User: The target is bacterial excinuclease ABC subunit C.

Target sequence: MNPVRDNQFYYVYVLRSQKNKIWYTGFTIDLRKRFKEHNNNKIGWTKNRGPFELIYYEACKDIADAKLREKYLKSGMGKRYLKNRLKRFLSLTG

Starting nanobody, numbered sequentially: EVQLVESGGGVVQPGGSLRLSCVASRITVSTESMAWYRQTPGNQRDWLATILFDGDQFYADSVKGRFTVSRDNAKNTVYLQMNSLRPEDTALYYCRDFFGSYWGQGTLVTVSS

A model of the two together, with the target as the first chain:
């Protein structure tokens, strides 16, 4: 394998519903595609809870690192961490 | 870099109408999900309306039936048609794309007799 040609990033992302302000945390290899899928009301939990705004994402090059991060950001501790990290954005928009 | 320029604000009497415009550069509104927000002094920016990339529209309860979001892809512009305006609609109005992080400078709407 040629590591120089491997530009694949793995994304952990957070969406916020404008209807009820609830957060959704997920994992994807294609952030824009997954964002459109959530807003098309085609994906499970997010169905009929749109529209969604993308409020945060992280990218890394190892899938296991991304999956562990997703698990953390879904936890209560991870949500508290993000609320503090995004405090200016959340203060502006809720 | 991306720029969003809102215009069309002004002073209007209660019950009146205004149409706001948001002209975008360096992003294509037809492939984006675009939204309108408003802000009064000392408060957060409140979401009002969204037009998704596929054309589906969503509205906050406070404006549903009175406001309409639309776009003109040839002009790369998003609109907010505001009807039946009330004094509580007085605010600075912003457009924004939902995927990215860009805000315009806003356009002021004042509803007063």
């Amino acid at each position: 394998m040629n590591p120089v040609r491997d530009n694949q990033f793995y994304y952990v992302y957070v969406l916020r519903s404008q209807k009820n302000k609830i957060w959704y945390t997920g994992f994807t290899i294609d952030l824009r595609k997954r964002f459109k899928e959530h807003n098309n009301n085609k994906i499970g939990w997010t169905k009929n809870r749109g529209p969604f705004e993308l409020i945060y994402y992280e990218a890394c090059k190892d899938i296991a690192d991304a999956k562990l991060r997703e698990k953390y950001l879904k936890s209560g501790m991870g949500k508290r961490y993000l609320k503090n990290r995004l405090k200016r954005f959340l203060s502006l928009t809720g | 870099e991306v720029q969003l320029v809102e215009s069309g604000g002004g002073v209007v009497q209660p019950g009146g109408s205004l149409r706001l415009s948001c002209v975008a550069s360096r992003i294509t509104v037809s492939t984006e999900s675009m939204a309108w927000y408003r802000q009064t002094p000392g408060n957060q920016r409140d979401w009002l309306a969204t037009i998704l990339f596929d054309g589906d529209q969503f509205y906050a309860d406070s404006v549903k039936g009175r406001f309409t979001v639309s776009r003109d892809n040839a002009k790369n512009t998003v609109y907010l048609q505001m009807n039946s305006l009330r004094p509580e609609d007085t605010a600075l109005y912003y457009c924004r794309d939902f995927f990215g992080s860009y805000w315009g400078q806003g356009t002021l709407v004042t509803v007063s007799s």

Advisor: All structures and binding effects here are computed predictions, not measurements.

User: The first round is F58K/F98V/F99T. Binder F58 rests on target G50 and P51. F98 touches target Q18 and P51 through E53, with a backbone hydrogen bond to L54, while F99 covers target L31, R32, F35 and L54. Is this a downgrade?

Advisor: Yes, a large predicted downgrade, with no reliable binding pose. Removing these rings probably strips away nonpolar contact, though no substitution can be blamed individually.

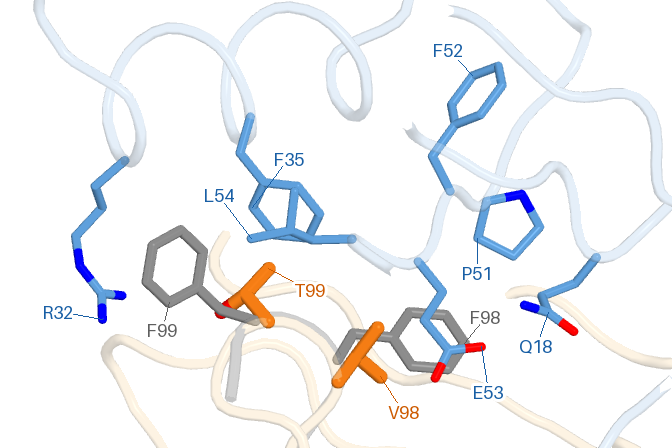
F98V/F99T overlaid on the parent's pose near target F35, F52 and L54, with old side chains gray, new ones orange and target residues blue. The close-ups each come from a single predicted structure, whose polar contacts are dashed; a bond that most other predictions lack is treated as absent in the text.

User: Does T31W/D54T/F99S disrupt association? Binder T31 grazes target R32 and K36, D54 grazes N40, and F99 covers the F35 patch.

Advisor: Yes, predicted association is severely disrupted, and no clear pose emerges. Serine seems too small and polar for that patch, although the other substitutions may contribute.

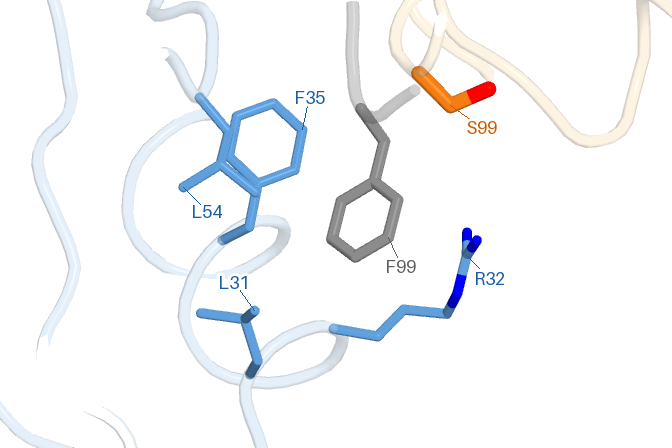
F99S beside target L31, R32, F35 and L54.

User: Binder T50 touches target P51, and R96 forms a salt bridge with target E53. Which binds more tightly, T50V/R96N or the parent?

Advisor: The parent, by a wide predicted margin. The variant has no dependable pose. Losing either the hydroxyl or the positive charge could be responsible.

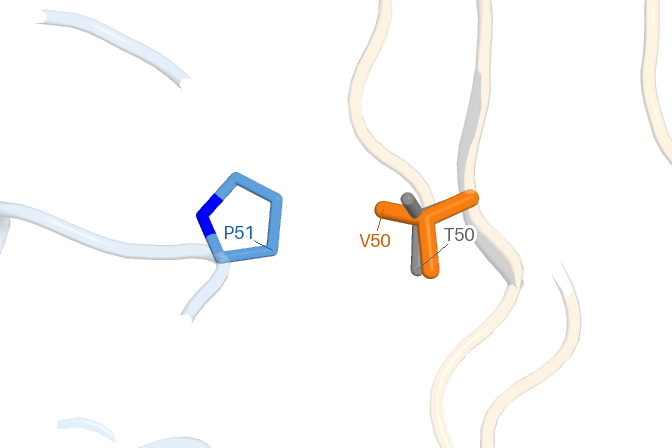
T50V overlaid on the parent's pose beside target P51.

User: Should I expect T50Y/F53T to boost binding? Binder T50 meets target P51, and F53 lies against target K36 and N40.

Advisor: No, expect a steep decline, again without a credible pose. Tyrosine may crowd the P51 loop, while threonine offers less surface than phenylalanine.

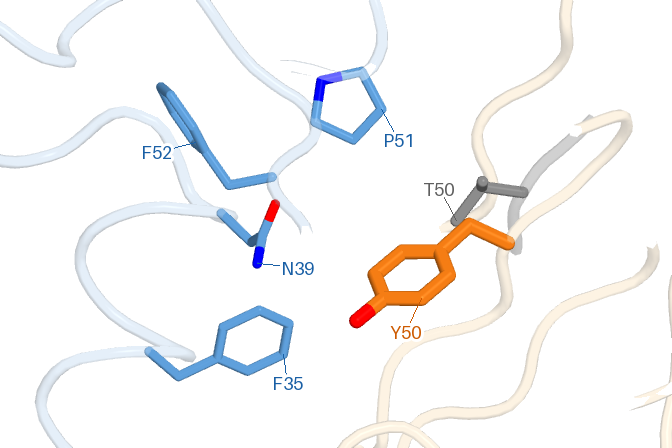
T50Y among target F35, N39, P51 and F52.

User: Does E32D/F53Q reduce affinity? Binder E32 pairs with target R32, and F53 contacts K36 and N40.

Advisor: No, predicted affinity seems steady, and the parent stays. D32 keeps the salt bridge, while Q53 lies against target K36 and hydrogen-bonds to it. Binder W47 and T50 also gain hydrogen bonds to target Q18. These polar contacts may offset the missing ring.

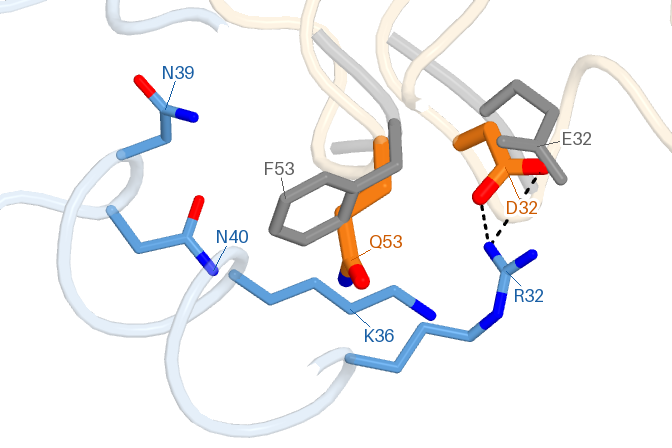
E32D/F53Q near target R32, K36, N39 and N40.

User: Does S33A/F58S do anything to binding? Binder S33 brushes target F35, and F58 covers G50 and P51.

Advisor: Yes, it greatly weakens predicted binding, leaving the pose uncertain. Aromatic rings sit well against proline, so losing F58 is a plausible cause.

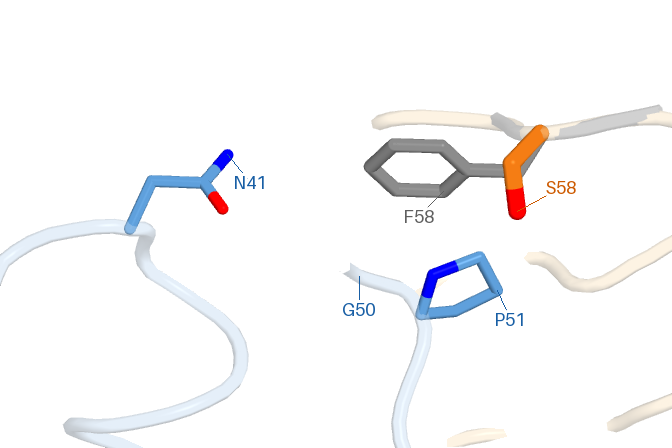
F58S overlaid on the parent's pose near target N41, G50 and P51.

User: Is F53Y/F99S a downgrade? Binder F53 rests on target K36 and N40, and F99 on the F35 patch.

Advisor: Yes, a major one in the prediction, with no convincing pose. F53Y only adds a hydroxyl, so suspicion falls on F99S, which also features in the second round.

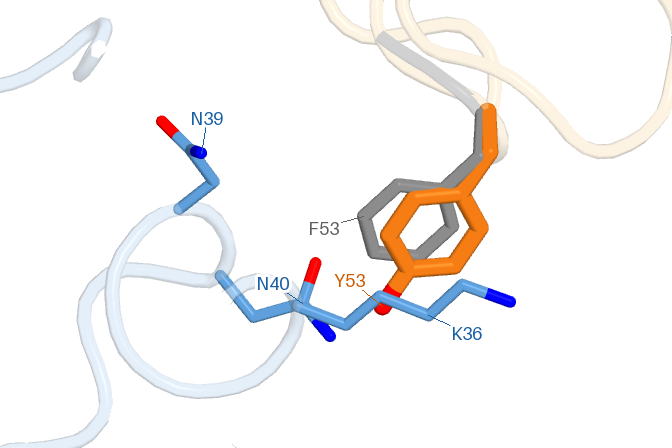
F53Y overlaid on the parent's pose near target K36, N39 and N40.

User: Does F53W/D56K disrupt association? Binder F53 touches target K36 and N40, while D56 has no lasting contact.

Advisor: No, predicted association is promoted, and this becomes the parent. W53 spreads across target F35, K36 and N39, K56 skims N40 and N41, and binder S33 settles against F35. The broader ring may cover the helix better, but the charge reversal could also help.

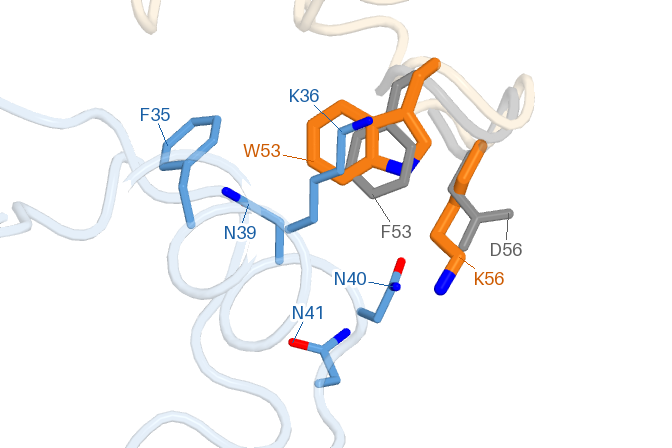
F53W/D56K beside target F35, K36, N39, N40 and N41.

User: Binder T31 grazes target R32 and K36, and F99 covers L31, R32, F35 and L54. Which binds more tightly, T31N/F99M or the parent?

Advisor: Neither; they look equivalent in the prediction, so the parent stays. N31 remains peripheral. M99 holds target R32 and F35 but loses L31 and L54, and binder Y37 loses a hydrogen bond to Q18. A sizeable hydrophobic side chain apparently suffices at 99.

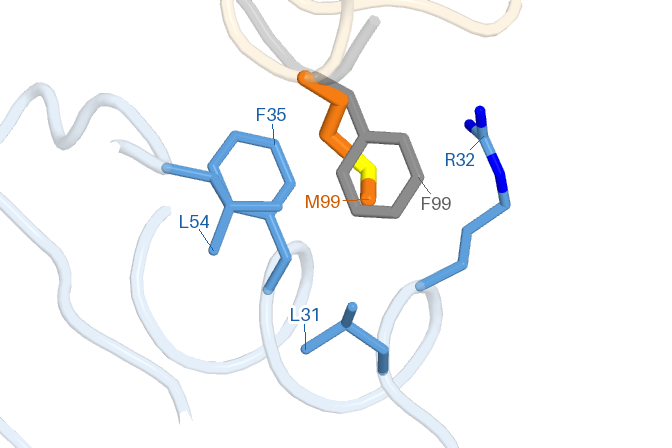
F99M against target L31, R32, F35 and L54.

User: Should I expect F58L/R96L/F98I to boost binding? Binder F58 touches target G50 and P51, R96 pairs with E53, and F98 meets Q18, F52 and E53.

Advisor: No, expect a sharp decline, with no trustworthy pose. Hydrophobicity alone evidently cannot replace this combination of flat rings and positive charge.

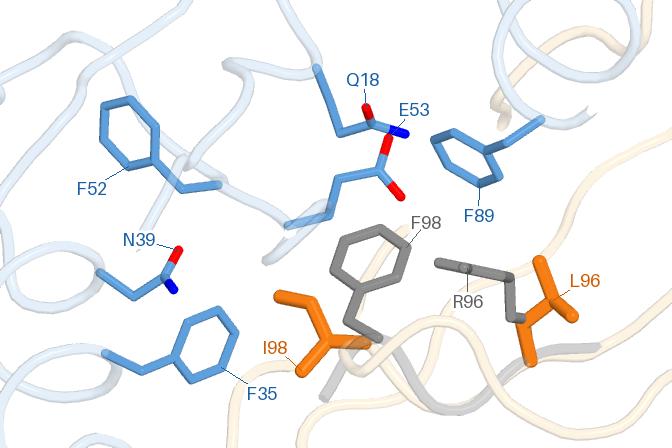
R96L/F98I overlaid on the parent's pose near target Q18, F52, E53 and F89.

User: Does S33A/G100Y reduce affinity? Binder S33 lies against target F35, and G100 makes no consistent contact.

Advisor: No, predicted affinity rises greatly, making this the parent. A33 only brushes target F35, and Y100 only brushes R32. However, binder T31 gains backbone hydrogen bonds to R32 and K36, and W53 bonds to N40. The benefit may be indirect, through better-seated loops. This also points toward F58S as the sixth round's problem.

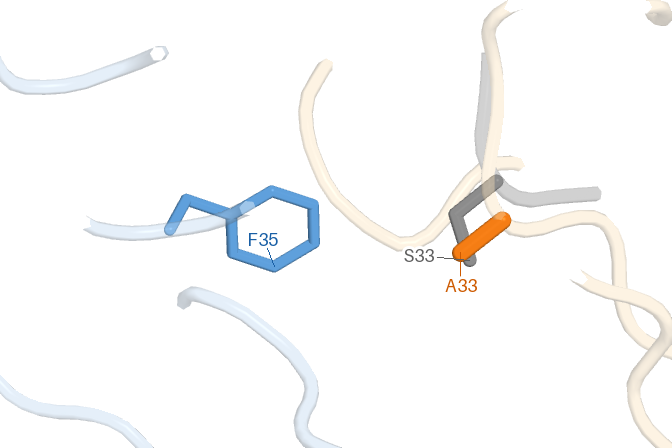
S33A beside target F35.

User: Does T31G/W53F/F98N do anything to binding? Binder T31 has those backbone bonds, and W53 spans target F35, K36, N39 and N40. F98 contacts Q18, F35 and P51 through E53, and bonds to L54's backbone.

Advisor: Yes, it strengthens predicted binding and becomes the parent. G31 keeps the bond to target R32, and F53 retains F35 and K36. N98 preserves the L54 bond and adds hydrogen bonds to Q18 and F52's backbone. Binder W47 and T50 also bond to Q18. This polar network may outweigh the loss of R96's salt bridge, though no substitution is isolated.

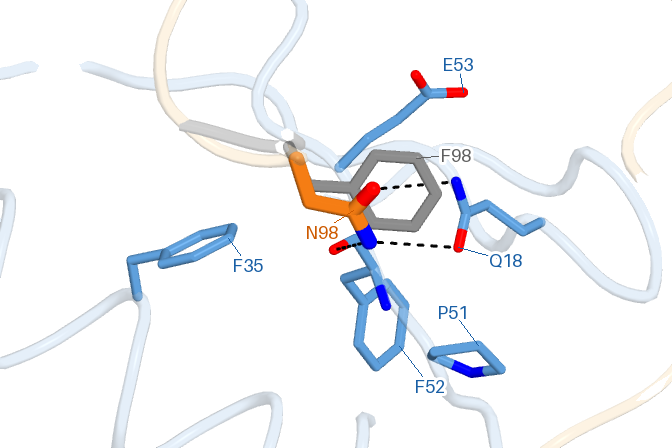
F98N among target Q18, F35, P51, F52 and E53.

User: Is E32Q/T50Y/Y100L a downgrade? Binder E32 pairs with target R32, T50 bonds to Q18 and touches P51, and Y100 grazes R32.

Advisor: Yes, a large predicted downgrade. Q32 trades the salt bridge for a hydrogen bond, and L100 still only grazes target R32. Y50 reaches F52's backbone, but hydrogen bonds from binder positions 31, 37, 47 and 50 to their former partners disappear. Tyrosine's bulk may disturb the Q18 network while the lost charge loosens the grip on R32.

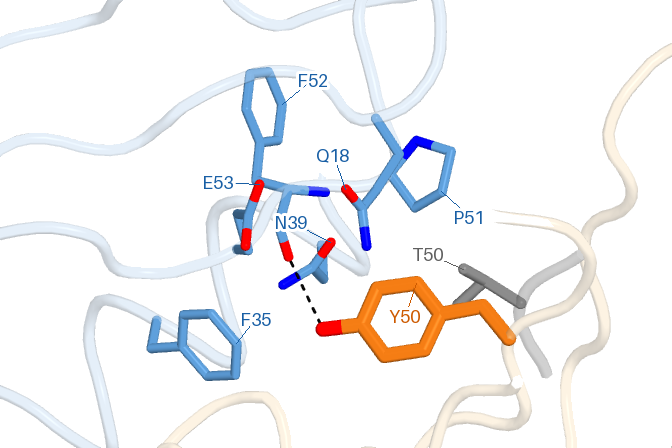
T50Y near target Q18, P51, F52 and E53.

User: Does F53L/N98G disrupt association? Binder F53 covers target F35 and K36, while N98 bonds to Q18, F52 and L54.

Advisor: Yes, predicted association is badly disrupted. L53 touches only target K36, and G98 keeps only the L54 backbone bond. The lost packing and hydrogen bonds probably both matter, and the return of R96's salt bridge does not compensate.

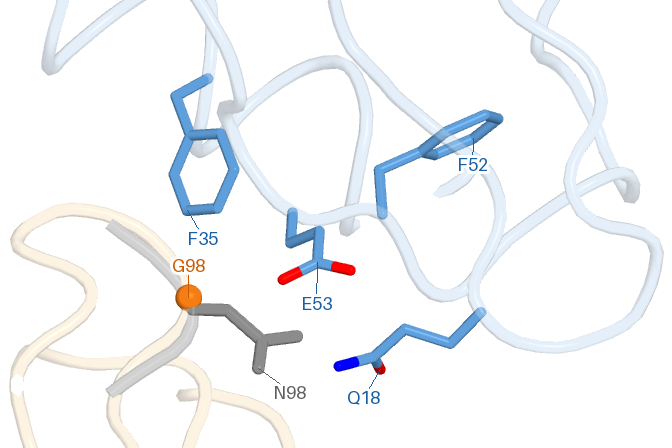
N98G near target Q18, F35, F52 and E53.

User: Binder L52 rests on target N39, F53 on F35 and K36, and F99 on the F35 patch. Which binds more tightly, L52T/F53I/F99Y or the parent?

Advisor: The parent is predicted to bind much more tightly. T52 hardly reaches target N39, and I53 loses F35, suggesting poorer coverage of the helix. Y99 keeps phenylalanine's contacts, although its hydroxyl may be unwelcome there.

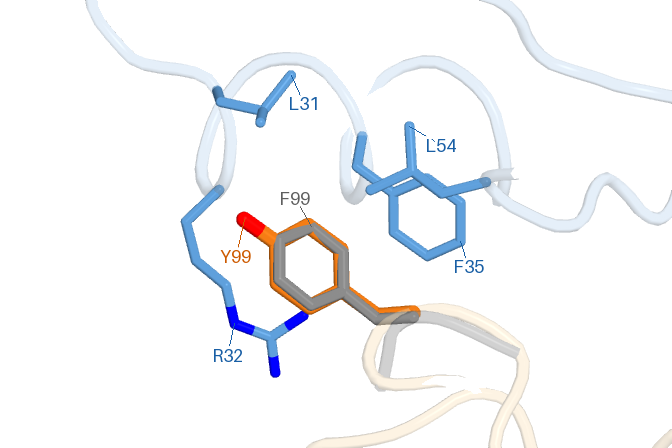
F99Y against target L31, R32, F35 and L54.

User: Should I expect N98L/Y100L to boost binding? Binder N98 bonds to target Q18, F52 and L54, and Y100 skims R32.

Advisor: No, expect a decline. L98 touches target Q18 and E53 and keeps the L54 backbone bond, but its side chain cannot hydrogen-bond. L100 still skims R32, while binder G31 loses its bond there. Either loss could explain the result.

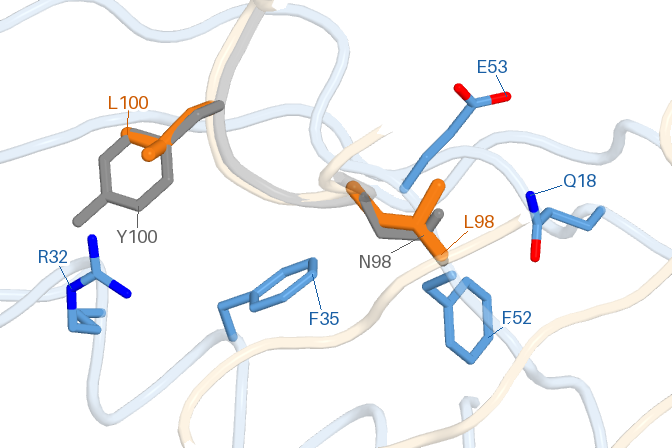
N98L/Y100L near target Q18, R32, F52 and E53.

User: Does G31L/R96H reduce affinity? Binder G31 makes a backbone bond to target R32, and R96 now just brushes F89.

Advisor: Yes, predicted affinity seems to decrease. Binder L31 keeps that bond, H96 grazes target E53, and binder W103 loses contact with target L92. These small shifts do not clearly explain the drop.

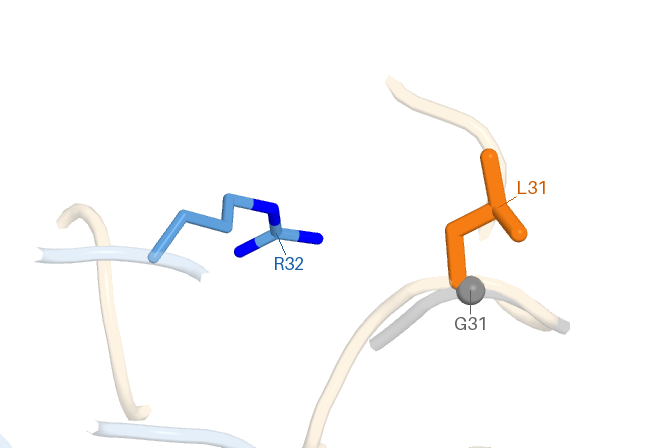
G31L beside target R32.

User: Which design is best overall, and what does this target want?

Advisor: The twelfth round's design, predicted to bind far better than the start. It carries T31G/S33A/D56K/F98N/G100Y, with position 53 back to phenylalanine.

Final sequence: EVQLVESGGGVVQPGGSLRLSCVASRITVSGEAMAWYRQTPGNQRDWLATILFDGKQFYADSVKGRFTVSRDNAKNTVYLQMNSLRPEDTALYYCRDNFYSYWGQGTLVTVSS

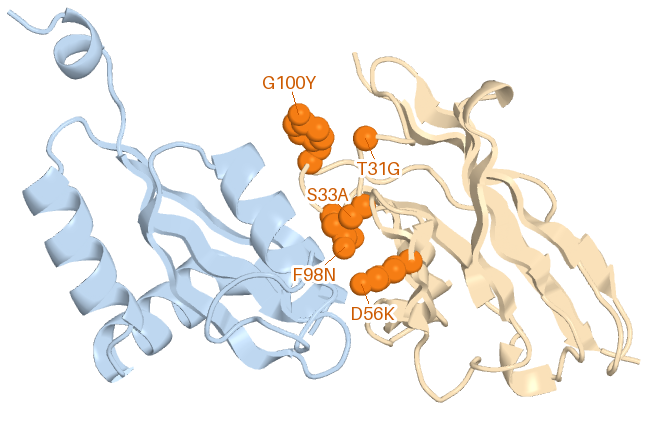
The final complex, with the target pale blue, the binder pale orange and side chains differing from the start as orange spheres.

The predictions favor a large hydrophobic residue, phenylalanine or methionine, at binder position 99 against target R32 and F35, and an acid at 32 to pair with R32. Along the target's F35 to N40 helix, they favor L52 with phenylalanine or tryptophan at 53, although glutamine is tolerated alongside E32D. A33 and Y100 are favored together despite little direct contact.

Around target Q18 and the F52 to L54 strand, the preferred design supplies hydrogen bonds from binder Y37, W47, T50 and N98, with F58 on target P51. Binder Q44, R45 and W103, never varied here, hold the region around target L92.

The predictions discourage small polar residues at binder position 99, tyrosine at 50, aliphatic residues or glycine at 98, leucine or isoleucine at 53, and replacing F58 or R96. Each warning comes from combined substitutions, so the individual costs remain uncertain.